# Side-chain replacements in a minibinder against a CHRD domain-containing protein

The target was a CHRD domain-containing protein from an Actinomycetes bacterium, or possibly one domain of it. Its site combined a helix rich in leucine and alanine with a largely nonpolar patch of strands, loops and nearby helices.

Target sequence: MSVSSGEKGERMHRRSLLAATVLAALATVGTAGARPDGGDQGTMCVHNTRLVAANETTGSTSTAKGHAQIKVQNDGAIQWKVFVLNRDGETFFAGHVHVGLVGVAGPVVLPLHLGPATTARQIRDRGESSASTTLGAAICTNPSNYYVNYHTTAFPGGAIRGQLG

Starting minibinder, 69 residues: MKTFDDLPPEVQEEVLSFIRQAARRLAAGRSLDDPEFAREVFDQEMAFNGIGPDNPWYRSIRRAMFGDV

Computed backbone of the complex, before any changes:
Amino acid sequence: MSVSSGEKGERMHRRSLLAATVLAALATVGTAGARPDGGDQGTMCVHNTRLVAANETTGSTSTAKGHAQIKVQNDGAIQWKVFVLNRDGETFFAGHVHVGLVGVAGPVVLPLHLGPATTARQIRDRGESSASTTLGAAICTNPSNYYVNYHTTAFPGGAIRGQLG
Amino acid sequence: MKTFDDLPPEVQEEVLSFIRQAARRLAAGRSLDDPEFAREVFDQEMAFNGIGPDNPWYRSIRRAMFGDV
Repeated sequence: MSVSSGEKGERMHRRSLLAATVLAALATVGTAGARPDGGDQGTMCVHNTRLVAANETTGSTSTAKGHAQIKVQNDGAIQWKVFVLNRDGETFFAGHVHVGLVGVAGPVVLPLHLGPATTARQIRDRGESSASTTLGAAICTNPSNYYVNYHTTAFPGGAIRGQLG
Repeated sequence: MKTFDDLPPEVQEEVLSFIRQAARRLAAGRSLDDPEFAREVFDQEMAFNGIGPDNPWYRSIRRAMFGDV
């Protein structure tokens, strides 16, 4: 059993962990690989959704609104195009696809690529993941099990959300 | 809706992989070898996503991470 450093360090670390939790936990960027030609590999499914605070489970009062398109190709690549109108300059720091039914908060299955935290009035998040074909197929089979959301410092558990099906 | 166990295995691994990455960032260089600290970090990440003890995902994910029931 390794000996941990002093008790004071552990207490400070835990308080720092709580203070840092909001930004560090939500800033995780998943693996993102662009396919060589970016061409159409045949489309398995496309889902469009509105992102609004009313769909969140956090009691969000965000005034931001968004639209997300999730496109799954036959080889399992997942592409997204997201636009958020952030009229009041809220601080956005992450976006994800989660698994969870309407009204239920669930775990992250795909980090999107928002980049650094931003207060920009117009936010665009576009990208592609070469994640396993299994996730793409699962989204296409039961899109209502999955949702897109974005997180702000005011609502770190999620500010605006839309189900994929 | 189902729980963690109902997800395809590769989707299960995506969920756990993200949680592990987030835990390392939350730990800020602190070792996760201490089981009490590791569970505290997990609980913070889950709560951060709205997944507390009453959420249907909580127990199944925690069991997958730590073997808890």

All structures and binding effects were computed rather than measured, and may be mistaken. Each replacement was made in the binder, starting from the template, meaning the best design up to that point.

1. The replacement p.Gln21Phe changed a helix 1 glutamine that had no persistent target contact. It sharply decreased the binder's predicted affinity. Phenylalanine found no lasting partner either, the binder shifted, and its Val11 lost contact with target Thr134. The ring may have disturbed the binder's seating without adding useful packing.

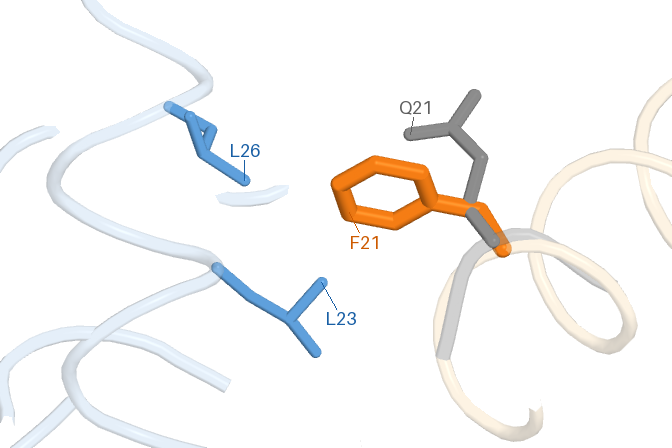
Position of p.Gln21Phe near target Leu23 and Leu26, with the old side chain gray, the new one orange and target residues blue. Throughout, dashed lines are the polar contacts of just the one model drawn; the text counts only contacts that most of the models share.

2. In p.Arg25Trp, tryptophan replaced a helix 1 arginine that rested against target Thr28. The variant showed a large predicted affinity loss. No reliable binding arrangement emerged, suggesting that the broad, rigid ring fitted poorly beside the target helix.

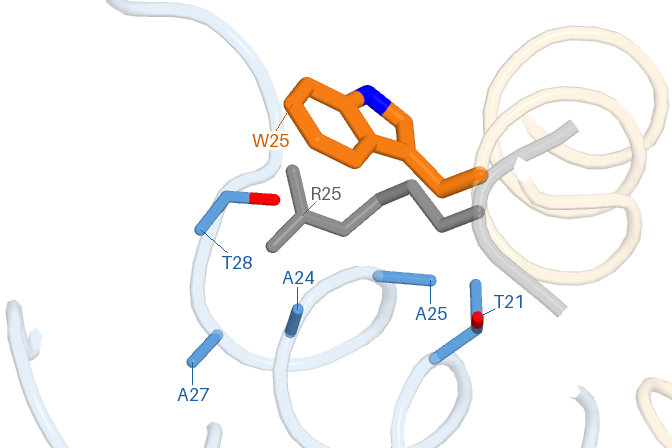
The p.Arg25Trp replacement beside target Thr21, Ala24, Ala25 and Thr28.

3. The design p.Leu7Trp enlarged a leucine in the binder's opening loop that contacted target Val99. Following this replacement, the modelled complex was much less stable. The binder could not be placed with confidence, perhaps because a space suited to leucine could not hold tryptophan.

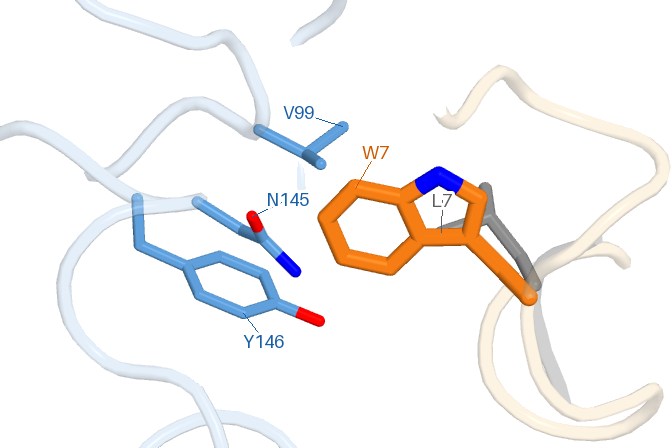
View of p.Leu7Trp with target Val99, Asn145 and Tyr146.

4. In helix 1, p.Ala22Leu replaced an alanine that grazed target Ala25. With leucine in place, the binder was predicted to fall far short of the template. Its position became uncertain; close approach to the target helix probably depended on a small side chain here.

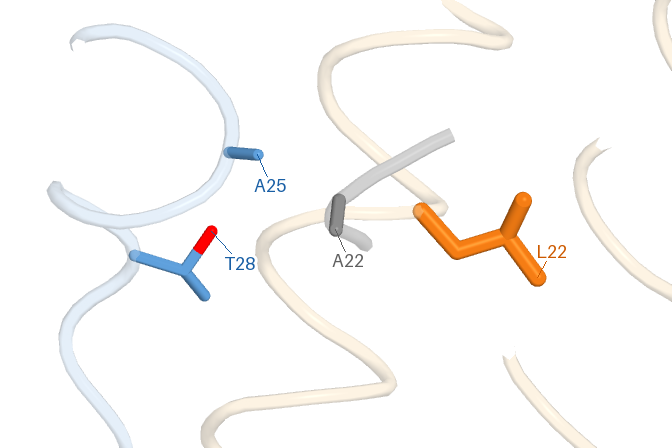
View of p.Ala22Leu with target Ala25 and Thr28.

5. The replacement p.Glu10Ser shortened a helix 1 residue lying against target Thr134. It left predicted affinity essentially unaltered, and the template was kept. Serine retained that contact and added a hydrogen bond to the same threonine, but the binder shifted and its Val11 lost touch with that residue. These effects may have cancelled.

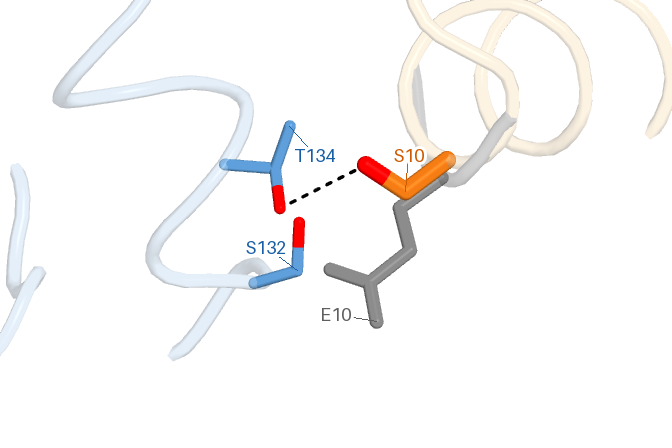
The p.Glu10Ser replacement near target Ser132 and Thr134.

6. The design p.Gln21Ile put a branched, nonpolar residue in place of the helix 1 glutamine that lacked a regular target partner. The result was a predicted affinity loss. Isoleucine also made no lasting contact, although binder Phe18 gained one with target Val109. As with phenylalanine, a greasy side chain left without a partner may have suited this helix less than glutamine did.

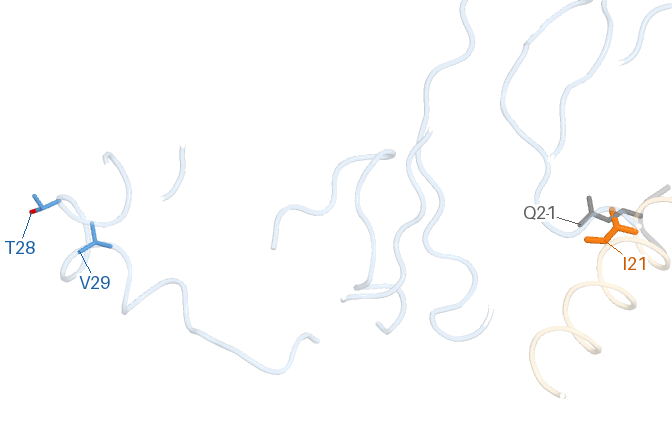
View of p.Gln21Ile with target Thr28 and Val29.

7. In p.Leu26Gln, a polar amide replaced the helix 1 leucine that sat against target Thr21 and Ala25. The change greatly decreased predicted affinity. Glutamine held neither contact and the binder moved, its Trp57 leaving target Gly106 while its Phe18 reached target Val109. Leucine had probably anchored this end through nonpolar packing.

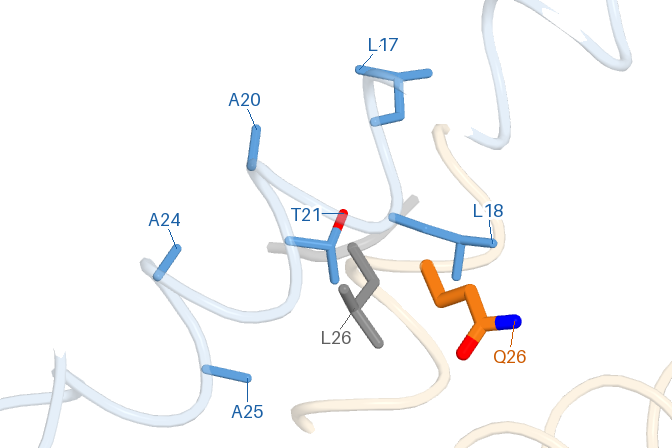
The p.Leu26Gln replacement alongside target Leu17, Leu18, Thr21 and Ala25.

8. The replacement p.Phe37Leu removed a helix 2 ring that had no sustained contact with the target. Predicted affinity was roughly at parity, so the template stayed. Leucine likewise engaged nothing consistently, and binder Met1 lost its contact with target Asn145. Neither the ring nor that contact seemed essential.

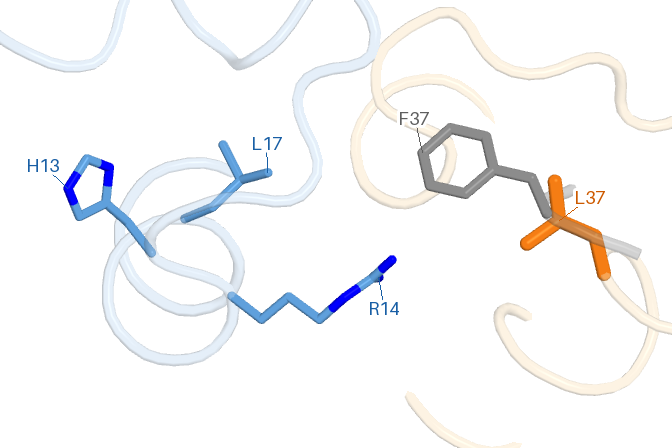
View of p.Phe37Leu with target His13, Arg14 and Leu17.

9. The design p.Asp33Gln neutralized a residue in the loop between helices 1 and 2 that had no steady target partner. Afterwards the modelled complex was about equally stable, and the replacement was not retained. Glutamine formed no lasting contact, so the charge here probably mattered little.

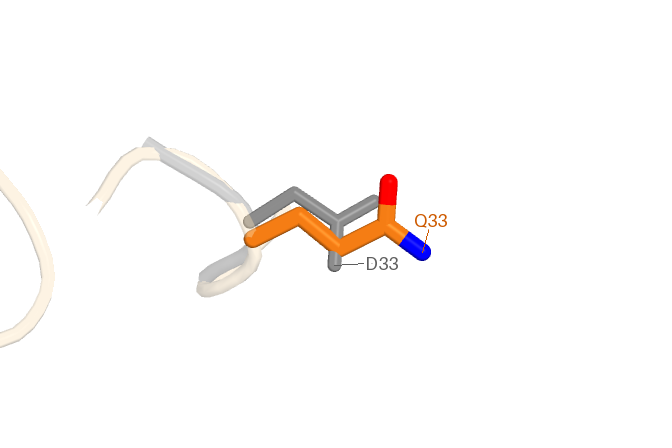
The p.Asp33Gln replacement, with no target residue near enough to draw.

10. In helix 2, p.Glu45Tyr replaced a glutamate that made no persistent target contact. With tyrosine in place, the binder was predicted to outbind the template, and this design became the new one. Tyrosine brushed target Val108, while binder Phe18 gained contact with target Val109. An aromatic ring plausibly suited these nonpolar surroundings better than a carboxylate, which prefers to remain in water.

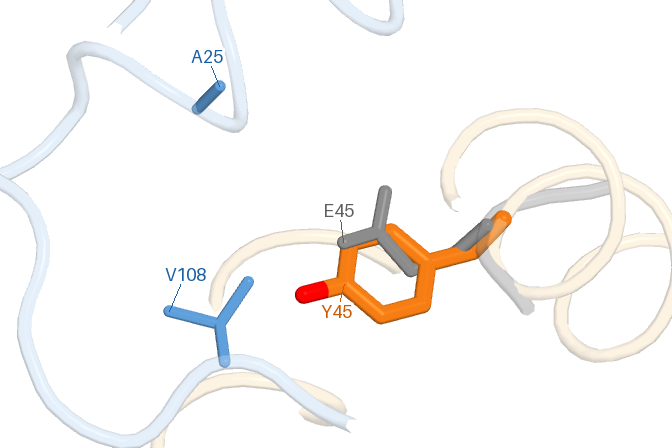
View of p.Glu45Tyr with target Ala25 and Val108.

11. The replacement p.Ile51Glu changed a binder loop isoleucine that lay across target Ala105, Gly106 and Pro107. It decreased predicted affinity severely. Glutamate still touched the alanine and hydrogen-bonded to the glycine backbone, but lost the proline contact. The new bond apparently could not repay the lost packing and the cost of placing a charge on a nonpolar surface.

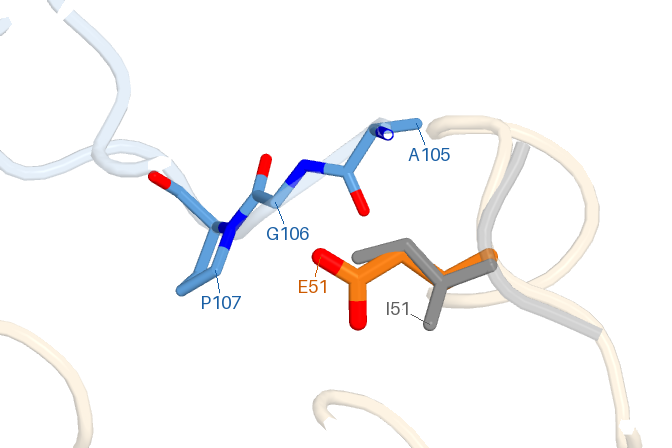
The p.Ile51Glu replacement beside target Ala105, Gly106 and Pro107.

12. The design p.Arg25Val shortened the helix 1 arginine, which in this template only skimmed target Ala24 and Ala27. It gave approximate parity in predicted affinity and was not carried forward. Valine settled against target Ala24 and Ala25, and binder Phe18 reached target Val29. The position seemed to accept a compact or flexible side chain more readily than bulky tryptophan.

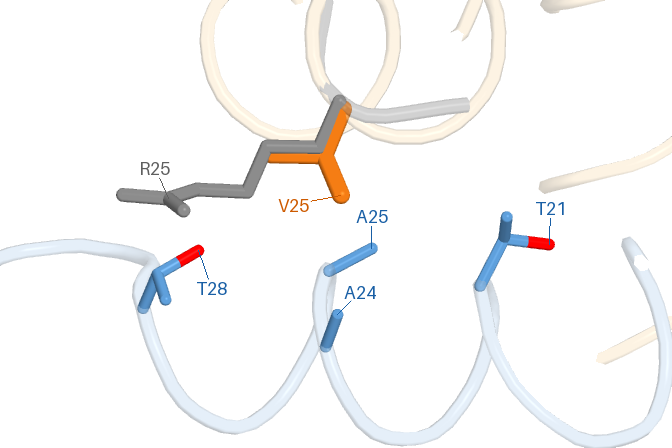
View of p.Arg25Val with target Thr21, Ala24, Ala25 and Thr28.

13. In p.Gln44Trp, tryptophan replaced a helix 2 glutamine in light contact with target Leu17. Following the change, the complex was predicted to be far less stable. No dependable placement was found, so crowding against the target helix remained only a possible explanation.

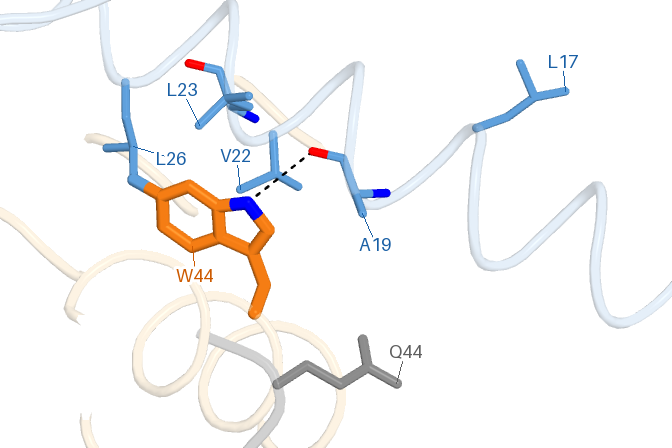
The p.Gln44Trp replacement near target Leu17, Val22, Leu23 and Leu26.

14. Near the binder's amino terminus, p.Lys2Leu replaced a loop lysine that just reached target Leu101. With leucine there, the binder was expected to bind more tightly than the template and succeeded it, keeping p.Glu45Tyr. Leucine nestled against target Leu101 and Asn145. Binder Met1 gave up that asparagine, and binder Glu14 lost a hydrogen bond to target Ser132, but the added nonpolar packing probably outweighed both losses.

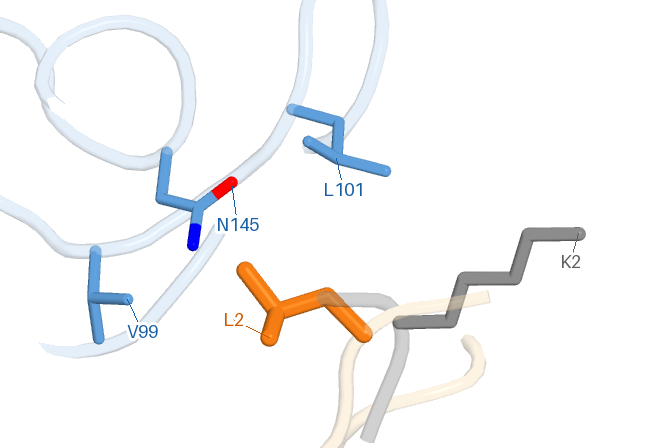
View of p.Lys2Leu with target Val99, Leu101 and Asn145.

15. The replacement p.Trp57Met changed a helix 3 tryptophan that covered target Val99, Gly106 and Pro107. It decreased predicted affinity. Methionine kept the valine and proline contacts but missed the glycine, while binder Val15 gained contact with target Val109. A flat ring likely covered the glycine backbone better than a slender chain could.

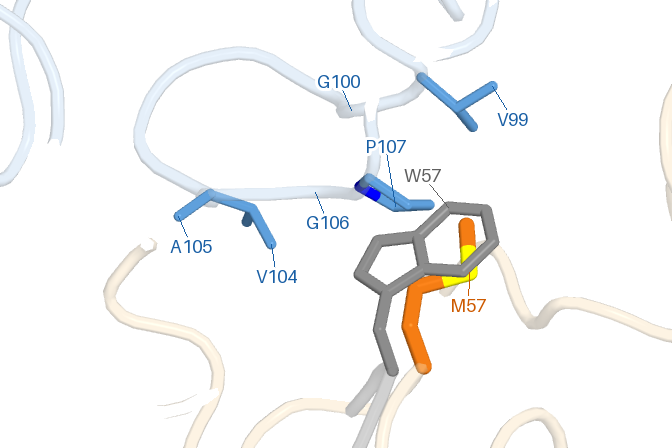
The p.Trp57Met replacement among target Val99, Val104, Gly106 and Pro107.

16. The design p.Pro35Leu replaced a proline early in helix 2 that had no lasting target contact. The variant showed a large predicted affinity loss. The binder adopted a different placement, with leucine grazing target Arg15. That contact did not explain the loss; proline's rigidity may have helped set the binder's shape.

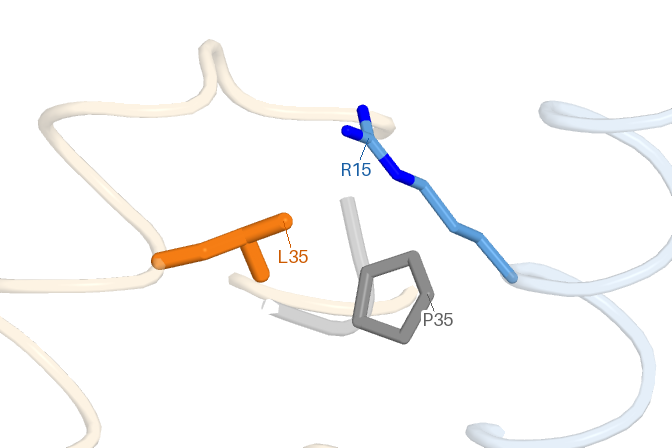
View of p.Pro35Leu with target Arg15.

The best design overall was design 14, which carried p.Lys2Leu and p.Glu45Tyr. It was predicted to bind far better than the starting binder, and its interface was modelled with confidence.

Final sequence: MLTFDDLPPEVQEEVLSFIRQAARRLAAGRSLDDPEFAREVFDQYMAFNGIGPDNPWYRSIRRAMFGDV

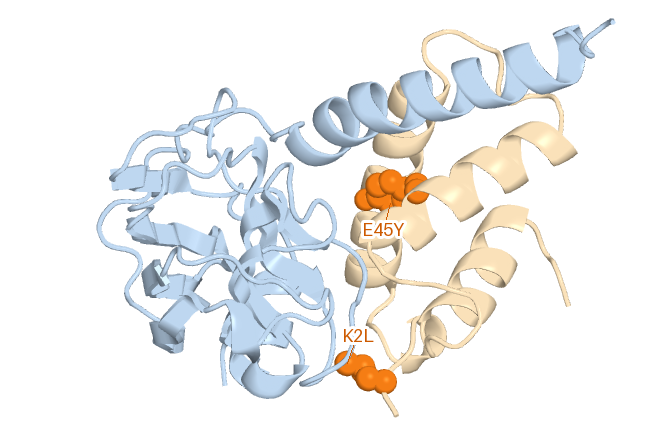
The whole final complex, with the target pale blue, the binder pale orange and the side chains from p.Lys2Leu and p.Glu45Tyr as orange spheres.

The predictions favored nonpolar coverage of the target from Val99 to Pro111. Binder Ile51 and Trp57 lay over target Gly106 and Pro107, where a branched aliphatic chain and a broad ring were preferred to glutamate and methionine, respectively. Leucine suited binder positions 2 and 7, against target Leu101 and Val99. Binder Val15, Phe18 and Ile61 also covered this stretch but were never varied.

Along the target helix, the predictions favored a small residue at binder position 22, leucine at 26 and tyrosine at 45, which in the final model rested on target Leu26. Binder Phe48 contacted target Leu18 and Val22, and binder Glu40 formed a salt bridge with target Arg14, though neither position was tested.

The changes to avoid, by these predictions, were tryptophan at binder positions 7, 25 and 44, added bulk at 22, polar or charged residues at 26 and 51, nonpolar residues at 21, and leucine in place of Pro35. A new hydrogen bond brought no predicted gain when packing was lost with it.